The target is tRNA pseudouridine synthase A from Pyrobaculum.

Target sequence: MPYLYRIAYDGTMFYGFTGHPNSLEPRLRLIFGEILGRGSRTDPGVSAVGNVVMTGRKMALGYVNSKMPKGAWAWGIAEVPEGFNPRRAKLRRYLYVAPHWGEDVDVMREAAKLLTGTHDYSSFIQLRGEKHTPTVTTVYDIDVTLRGDLIFIYFAGRGFRNKMIRKMAWALLAAGRGVLSVDDLADLLKKPRPGAVPSAPAEGLVLLDIVYDVKFEVDFSALRKAYVYFLSKSRHLSAHAAALRAAGEALAMWES

Starting binder, a 64-residue miniprotein: MTEEEFQEQFDLFKEYGISSVIIYDGRVLITVIIIDEDGNISSKEIELTEEEALELFDFAIKKQ

In silico complex, binder last:
């Protein structure tokens, strides 16, 4: 009788999802007593709206949220069959957000079409070398849009490997800058070169959802709190960005 | 959004389930997953302004 919980979190508040004392999962384990599995492991700095954890315990979301660390919320719960594997999803969706520094979005869209489909993504995966990691997978869709002075890159795929989205995001941005040609990108797919592609900053990446054949019961109070938190922090960061811009402009005036 | 429209959205959330809530630049995108009797998956996306999202959440909280 395992239970699946939908977890939202601000990735800047934790040292990744798991693998460190300051990661989120150790804090969740204190609440649930055990964690049987998770939907995705997110890097330090990566936020999530709809990641999941699986546990054998049914707990009221109000109680769970009263114990959650700041910057994390449990907003959905579902009962799942014995043997349910939260890593086996129908679909995962991510958003990468980058500042627009003049990248050619049409070139980025051309590059995105090339990265879509079933390929050997070894060039875009951080391989540890200690365990065989499948490098062939399917990316269903990549959508690049310009919104104000920001570039939004949506990714939908079956399963993304270690740092894969951040490396793909870097490559798309590099293509838009003319630093990486579309032909160079095609070569990276046809003649994989592990380690050749750096990772874009983690803070631009959000895990949006993981699709399962599962109906979640939703705690709208927890959703509202998470929404207000993200909205408020976003507005505060925007004000801080404006202050830094003004400081920089003030320094430029002193040089004239 | 009218109260009737909020009720329709709340009924949809109860029947199927929310897949994701995306918060972007003062807007909220809610995705609902629909699984029919044959196991076919479809989705519906609801885009809300900041005010609409807060009103919908407040409406839903009252109904829980």
């Amino acid at each position: 009788m395992p239970y699946l919980y939908r977890i939202a979190y601000d990735g800047t508040m934790f040292y990744g999802f798991t693998g460190h004392p300051n990661s989120l999962e150790p804090r969740l384990r204190l609440i649930f007593g055990e964690i049987l599995g998770r939907g995705s492991r997110t890097d330090p700095g990566v936020s999530a709206v709809g990641n999941v954890v699986m546990t054998g315990r049914k707990m009221a979301l109000g109680y769970v949220n009263s114990k959650m660390p700041k910057g994390a919320w449990a907003w959905g719960i579902a009962e799942v069959p014995e043997g349910f594997n939260p890593r086996r999803a129908k679909l995962r969706r991510y958003l990468y957000v980058a500042p627009h520094w003049g990248e050619d979005v049409d070139v980025m869209r051309e590059a995105a079409k090339l990265l879509t489909g079933t390929h050997d993504y070894s060039s875009f995966i951080q391989l540890r070398g200690e365990k065989h990691t499948p490098t062939v997978t399917t990316v269903y869709d990549i959508d690049v849009t310009l919104r104000g002075d920001l570039i939004f890159i949506y990714f939908a795929g079956r399963g993304f490997r270690n740092k894969m989205i951040r490396k793909m995001a870097w490559a798309l941005l590099a293509a838009g800058r003319g630093v990486l040609s579309v032909d160079d990108l095609a070569d990276l797919l046809k003649k994989p070169r592990p380690g050749a592609v750096p990772s874009a900053p983690a803070e631009g990446l959000v895990l949006l959802d993981i699709v399962y054949d599962v109906k979640f019961e939703v705690d709208f109070s927890a959703l509202r709190k998470a929404y207000v938190y993200f909205l408020s922090k976003s507005r505060h960061l925007s004000a801080h960005a404006a202050a830094l811009r003004a400081a920089g402009e003030a320094l430029a005036m002193w040089e004239s | 959004m009218t109260e009737e429209e909020f009720q329709e959205q709340f009924d949809l959330f109860k029947e199927y389930g929310i897949s994701s809530v995306i918060i972007y630049d003062g807007r909220v995108l809610i995705t609902v997953i629909i699984i029919d009797e044959d196991g076919n998956i479809s989705s519906k996306e609801i885009e809300l302004t900041e005010e609409e999202a807060l009103e919908l959440f407040d409406f839903a909280i009252k109904k829980q």

Both the structures and the outcomes below are computed: a structure prediction model's view of the interface, not a laboratory assay, decides whether each edit counts as better or worse.

The first round tried Ile23→Met on the binder's first strand. In the starting design, the baseline here, Ile23 rested against the target's Tyr227 and Phe230. Applied to this binder, Ile23→Met was predicted to be beneficial for binding the target, by a plain margin, and it became the new baseline. Met23 kept Tyr227 and now met the target's Val49 and Leu223, while contact with Phe230 dropped out. A likely reason is that methionine's longer, flexible side chain suits this largely nonpolar patch.

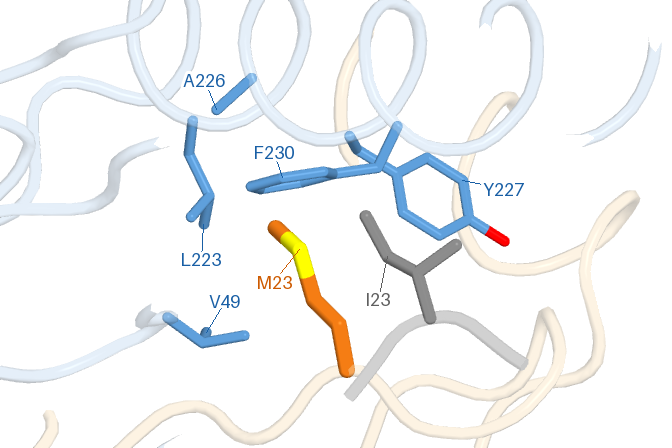
Ile23→Met on the binder, with the target's Val49, Leu223, Ala226, Tyr227 and Phe230 in blue, the old side chain in gray and the new one in orange. These views use one predicted model apiece and draw its polar contacts as dashes; the text counts only contacts that most of the models share.

The next round paired Ile18→Asp + Gln64→Leu. Ile18, in the loop before strand 1, touched the target's Val218 and Phe220 and shared a backbone-to-backbone hydrogen bond with Phe216. Gln64, at the binder's far end, lay on Phe220 while its side chain hydrogen-bonded to the backbone of Val218 and Phe220. The pair rendered the binder far less potent in prediction, so the baseline stayed put. The model could not place either new residue reliably. Asp18 would put a negative charge among nonpolar neighbors, a probable problem, but the round cannot separate it from the loss of Gln64's polar group.

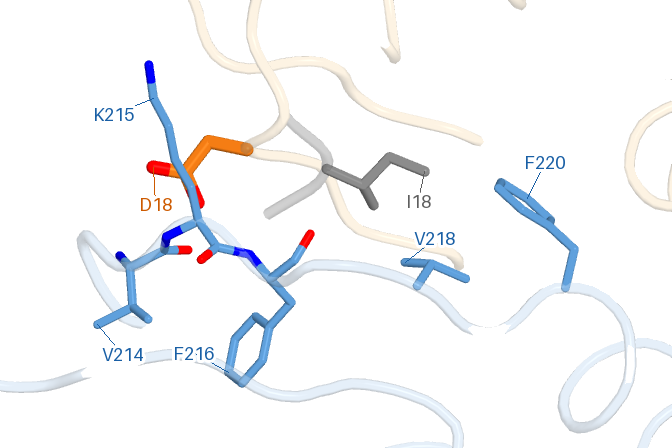
Ile18→Asp, with the variant laid onto the earlier design's pose, near the target's Val214, Lys215, Phe216, Val218 and Phe220.

Strand 1 was edited again with Ile22→Leu + Tyr24→Phe. In the baseline, Ile22 sat by the target's Arg93, Leu208 and Asp209, and Tyr24 by Leu95 and Phe152. With both edits installed, the binder was predicted to prove a superior binder, by a plain margin, and both were carried forward. Leu22 now reached Leu95 and Tyr154, and Phe24 met Arg147, Leu150 and Phe152. The binder's Asp25 lost a salt bridge with Arg147, while Ser19 gained a hydrogen bond to Asp209. The new side chains probably suit these mostly nonpolar surroundings, though the two edits cannot be credited separately.

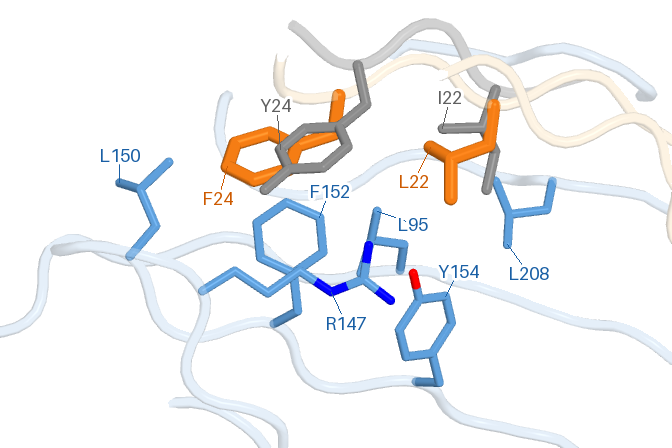
Ile22→Leu and Tyr24→Phe, with the old binder laid onto the new pose, beside the target's Leu95, Arg147, Leu150, Phe152, Tyr154 and Leu208.

Three scattered positions changed next: Gln9→Ile + Ile33→Met + Gln64→Met. Gln9, on helix 1, had no consistent contact with the target. Ile33, on strand 2, touched Val211, and Gln64 made the contacts described earlier. The sequence containing all three was predicted to bind the target more tightly, again plainly, and became the baseline. Ile9 still touched nothing consistently. Met33 kept Val211 and added Arg93, and Met64 stayed on Phe220 without the hydrogen bonds. Met33's extra reach may have helped, but the round does not isolate it.

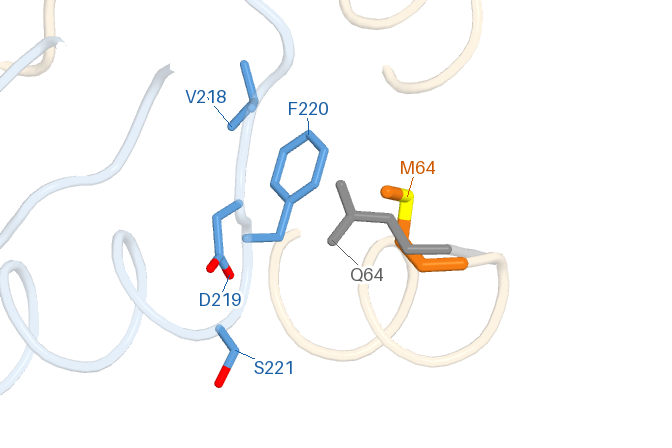
Gln64→Met at the end of the binder, near the target's Val218, Asp219, Phe220 and Ser221.

The following round combined Leu22→Ile + Ile41→Val + Phe57→Asp. Leu22 contacted the target's Leu95 and Tyr154; Ile41, on strand 3, lay along Lys90; and Phe57, on helix 2, sat among Leu223, Arg224 and Tyr227. Seemingly, the triple variant's affinity for the target was far lower than the baseline's, as predicted, and the edits were dropped. None of the three new side chains had a dependable position. The likeliest culprit is Asp57, which swaps a large aromatic ring for a small charged group beside Leu223 and Tyr227, but the other two edits remain possible contributors.

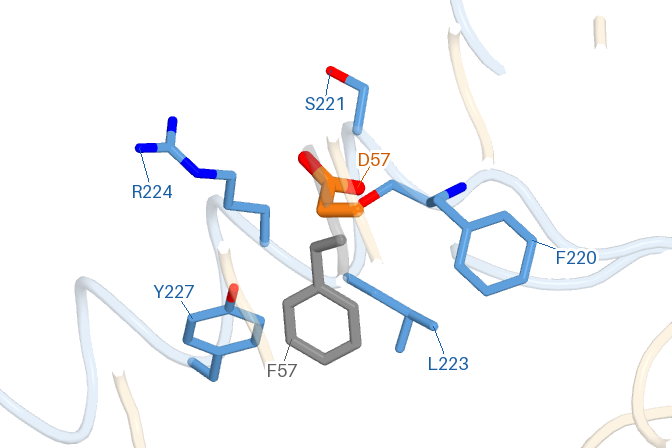
Phe57→Asp on the binder's second helix, facing the target's Phe220, Ser221, Leu223, Arg224 and Tyr227.

A gentler-looking set came next: Leu22→Ile + Met23→Ile + Ile61→Val. Leu22 was placed as before. Met23 now contacted the target's Tyr227, Phe230 and Leu231, and Ile61, on helix 2, touched Phe220, Ser221 and Arg224. In this model, the three edits appeared to leave the binder much worse at binding the target, and the baseline was kept. Ile22 held its contacts, but Ile23 lost Phe230 and Val61 lost Arg224. Ser20 also lost its hydrogen bond to the backbone of Leu208. Reduced side-chain reach at 23 and 61 may explain part of the drop, with no way to divide the blame.

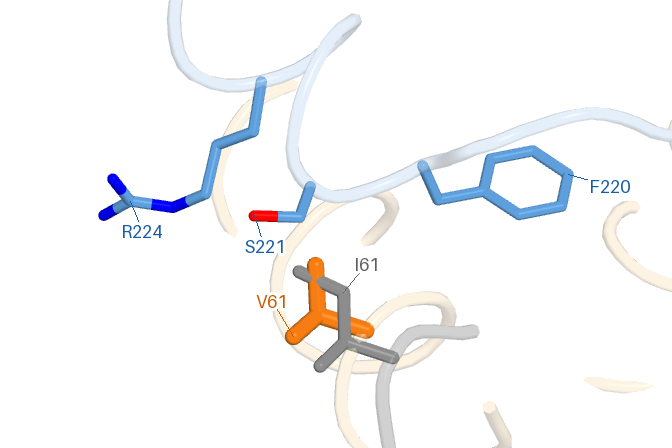
Ile61→Val on the binder's second helix, near the target's Phe220, Ser221 and Arg224.

One round tested a single atom's worth of polarity: Ser20→Ala, on strand 1. Ser20's side chain hydrogen-bonded to the backbone of the target's Leu208, and the residue also lay against Leu208 and Asp209. Applied to this binder, Ser20→Ala was predicted to be strongly detrimental to binding the target, so serine stayed. Ala20 touched only Asp209. Alanine has no hydroxyl group, so the lost hydrogen bond is the natural explanation.

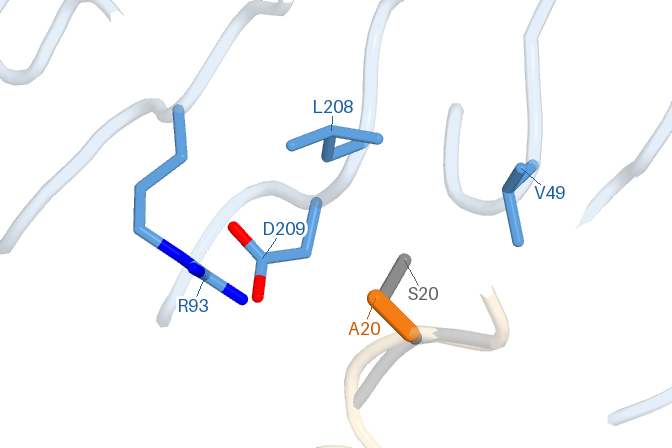
Ser20→Ala on the binder's first strand, near the target's Val49, Arg93, Leu208 and Asp209.

Charge was the question in Asp58→Asn, on helix 2, where Asp58 formed a salt bridge with the target's Arg224. The edit rendered the binder less potent at binding the target, in a plain but not drastic predicted loss, and was not kept. Asn58 still hydrogen-bonded to Arg224. Asparagine is nearly the same size but neutral, so the loss probably reflects the missing charge attraction.

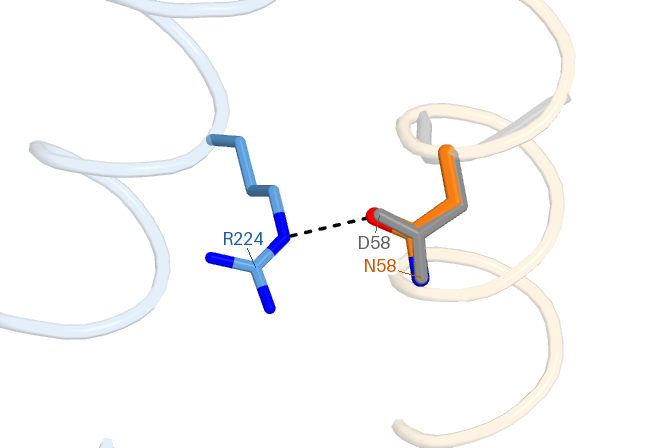
Asp58→Asn on the binder, facing the target's Arg224.

The same stretch of helix 2 was changed more heavily with Phe57→His + Asp58→Tyr. Phe57 still sat among the target's Leu223, Arg224 and Tyr227, and Asp58 still paired with Arg224. With both edits installed, the binder was predicted to prove a far inferior binder, and the baseline did not move. Neither new residue settled into a trustworthy position. Histidine is more polar than phenylalanine, and tyrosine lacks aspartate's negative charge; either change could hurt here, and the round does not tell them apart.

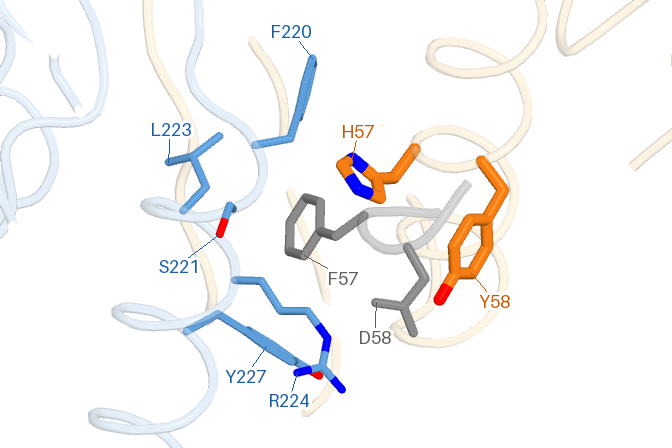
Phe57→His and Asp58→Tyr on the binder, near the target's Phe220, Ser221, Leu223, Arg224 and Tyr227.

Met33→Val returned to strand 2, where Met33 touched the target's Arg93 and Val211. The sequence containing Met33→Val was predicted to bind the target more loosely, by a plain margin, so methionine remained. Val33 kept Val211 but lost Arg93, and the binder's Thr31 lost a hydrogen bond to that same arginine. Valine is shorter, which probably explains the missing reach. This favors methionine over valine, but says nothing direct about methionine against the original isoleucine.

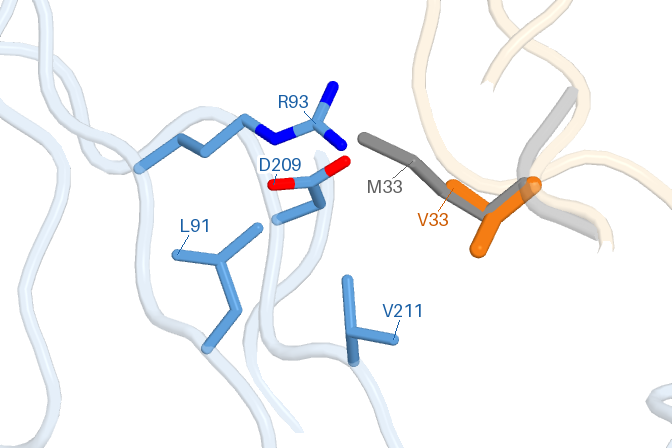
Met33→Val on the binder's second strand, near the target's Leu91, Arg93, Asp209 and Val211.

Next came Ser19→Val + Leu54→Tyr. Ser19, on strand 1, hydrogen-bonded to the target's Asp209 and lay against it; Leu54, on helix 2, touched Arg224 and Tyr227. Seemingly, the double variant's affinity for the target was far lower than the baseline's, by prediction, and neither edit was kept. The model placed neither residue with confidence. Valine cannot make a side-chain hydrogen bond to Asp209, and tyrosine is bulkier and more polar than leucine, so both edits are plausible causes.

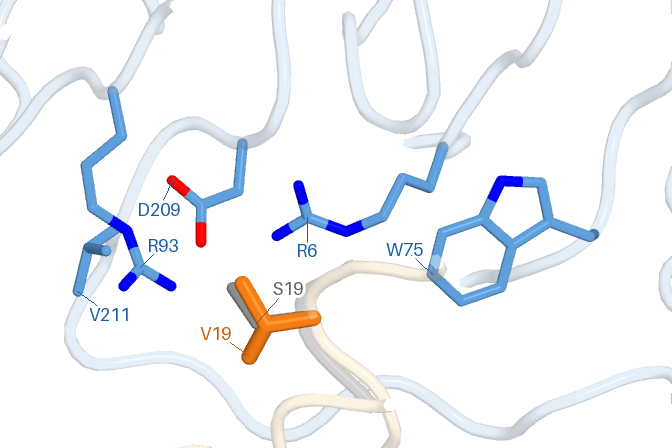
Ser19→Val on the binder's first strand, near the target's Arg6, Trp75, Arg93, Asp209 and Val211.

Position 54 was then tested alone with Leu54→Phe, starting from leucine's contacts with the target's Arg224 and Tyr227. In this model, Leu54→Phe appeared to leave the binder much worse at binding the target, and leucine stayed. Phe54 actually gained contacts, adding Val228 and Leu231. Meanwhile Ser20's hydrogen bond moved from the backbone of Leu208 to Arg93. The larger ring may have disturbed the fit elsewhere, a reminder that more contacts need not mean a better interface.

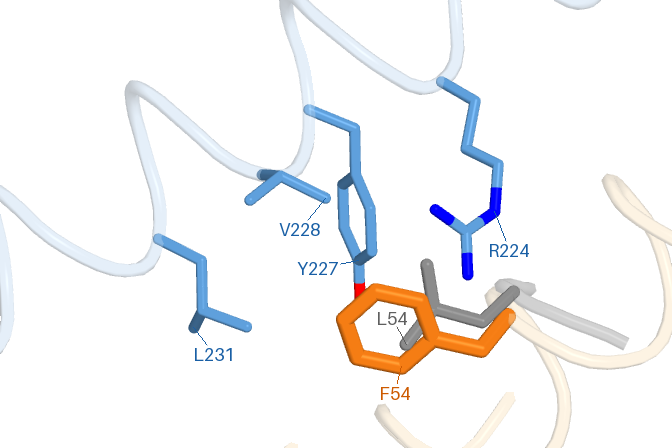
Leu54→Phe on the binder's second helix, near the target's Arg224, Tyr227, Val228 and Leu231.

On helix 1, Phe13→Ile replaced a ring resting on the target's Phe220. Applied to this binder, Phe13→Ile was predicted to be strongly detrimental to binding the target, and the baseline held. Ile13 still touched Phe220, but the neighboring Ile18 lost both Val218 and Phe220, and Lys14 lost its backbone hydrogen bond to Lys215. Isoleucine cannot offer ring-to-ring contact, which may be why it served less well.

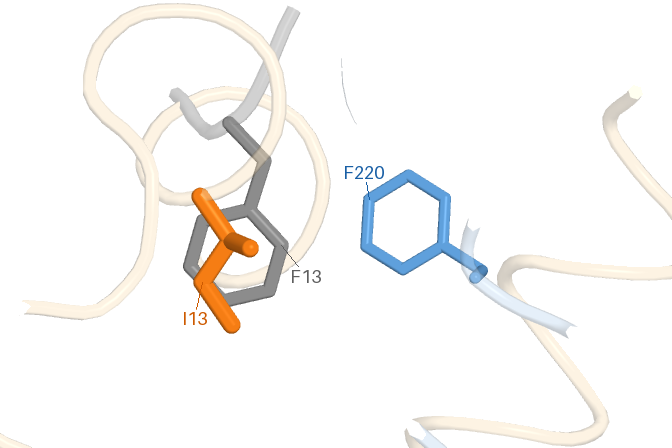
Phe13→Ile on the binder's first helix, facing the target's Phe220.

One residue along, the edit was Lys14→Ile. Lys14's listed contact was a hydrogen bond from its backbone to the target's Lys215. The edit rendered the binder more potent at binding the target, by a plain predicted margin, and became the new baseline. Ile14 kept the bond, as a backbone contact can survive a side-chain change. Elsewhere, Ile35 gained Lys90, while Ile18 and Met64 lost Phe220. These contacts do not explain the gain.

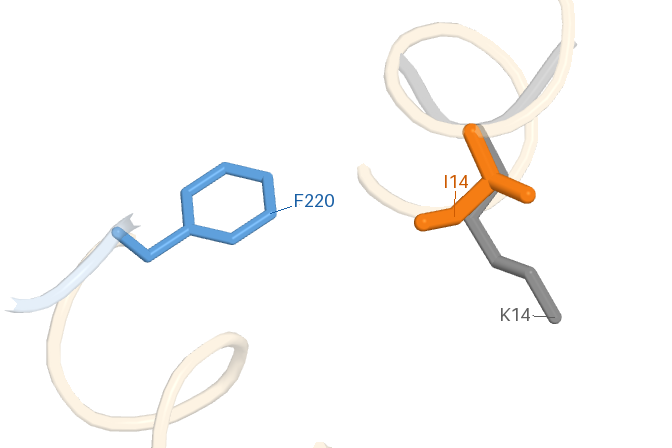
Lys14→Ile on the binder's first helix, near the target's Phe220.

Phe24→Ile + Glu50→Ile followed. Phe24 touched the target's Arg147 and Phe152. Glu50, on helix 2, formed a salt bridge with Arg235, lay against Leu231, and hydrogen-bonded to Tyr227 through its backbone. With both edits installed, the binder was predicted to prove a far inferior binder, so both were discarded. Ile24 kept its contacts, and Ile50 kept all but the salt bridge. Losing that charge pairing is a likely contributor, but replacing the aromatic ring at 24 may matter too.

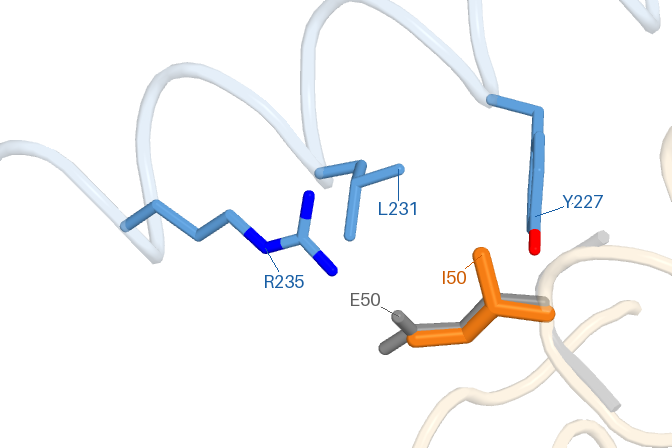
Glu50→Ile on the binder's second helix, near the target's Tyr227, Leu231 and Arg235.

Glu50→Asp + Leu54→Ile revisited two helix 2 positions whose baseline contacts were unchanged. The sequence containing both was predicted to bind the target far more loosely, and the baseline stood. Asp50 retained the salt bridge with Arg235 and contact with Tyr227 and Leu231, but Ile54 lost Arg224. Ser20 again switched from Leu208's backbone to Arg93, and Thr31 lost its bond to Arg93. Aspartate's shorter side chain and isoleucine's different shape may both fit less well; the contacts do not settle which matters more.

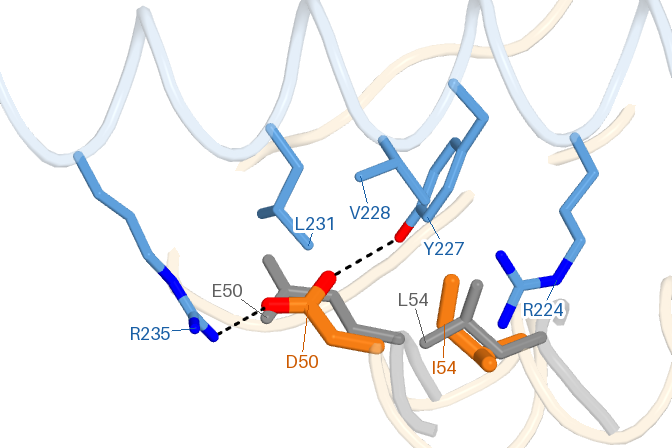
Glu50→Asp and Leu54→Ile on the binder, near the target's Arg224, Tyr227, Val228, Leu231 and Arg235.

The best design overall was therefore the baseline set by Lys14→Ile, carrying all the accepted edits and predicted to be far better than the starting binder.

Best binder: MTEEEFQEIFDLFIEYGISSVLMFDGRVLITVMIIDEDGNISSKEIELTEEEALELFDFAIKKM

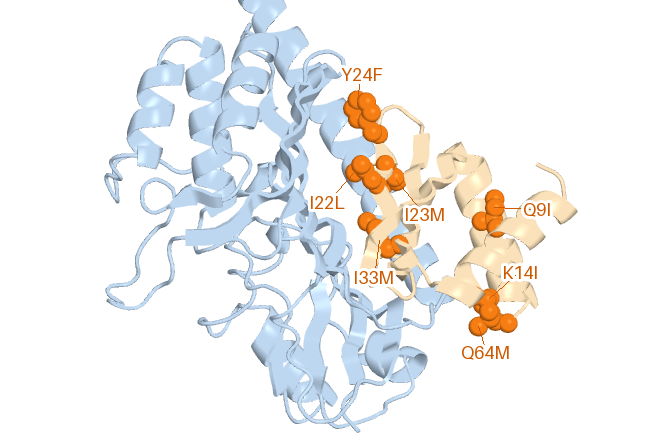
The whole complex, with the target in pale blue, the binder in pale orange, and the side chains that differ from the start shown as orange spheres.

What this target seems to want is a nonpolar surface framed by well-placed polar and charged contacts. On helix 2, the predictions favor Leu54 and Phe57 against the target's Arg224 and Tyr227. Leucine beat phenylalanine in isolation at 54, whereas the evidence for Phe57 comes only from combined edits. Asp58 is favored opposite Arg224, where even neutral asparagine cost something. Glu50 suits Arg235, though both of its replacements were tested in company.

On helix 1, an aromatic residue at 13 is favored against Phe220, and isoleucine is favored over lysine at 14 for reasons the contacts leave open. On the strands, the predictions favor methionine at 23 over isoleucine and at 33 over valine. Leu22 and Phe24 were accepted together, so their separate value is uncertain. Ser20 should keep its hydroxyl for Leu208's backbone; Ser19, beside Asp209, probably deserves similar care.

The predictions advise against losing charge partners for Arg224 and, less certainly, Arg235. They also caution against placing charge in the nonpolar areas around 18 and 57, although those edits never stood alone. Finally, similar-looking nonpolar residues are not interchangeable here, and a bulkier side chain that gains contacts can still weaken the predicted whole.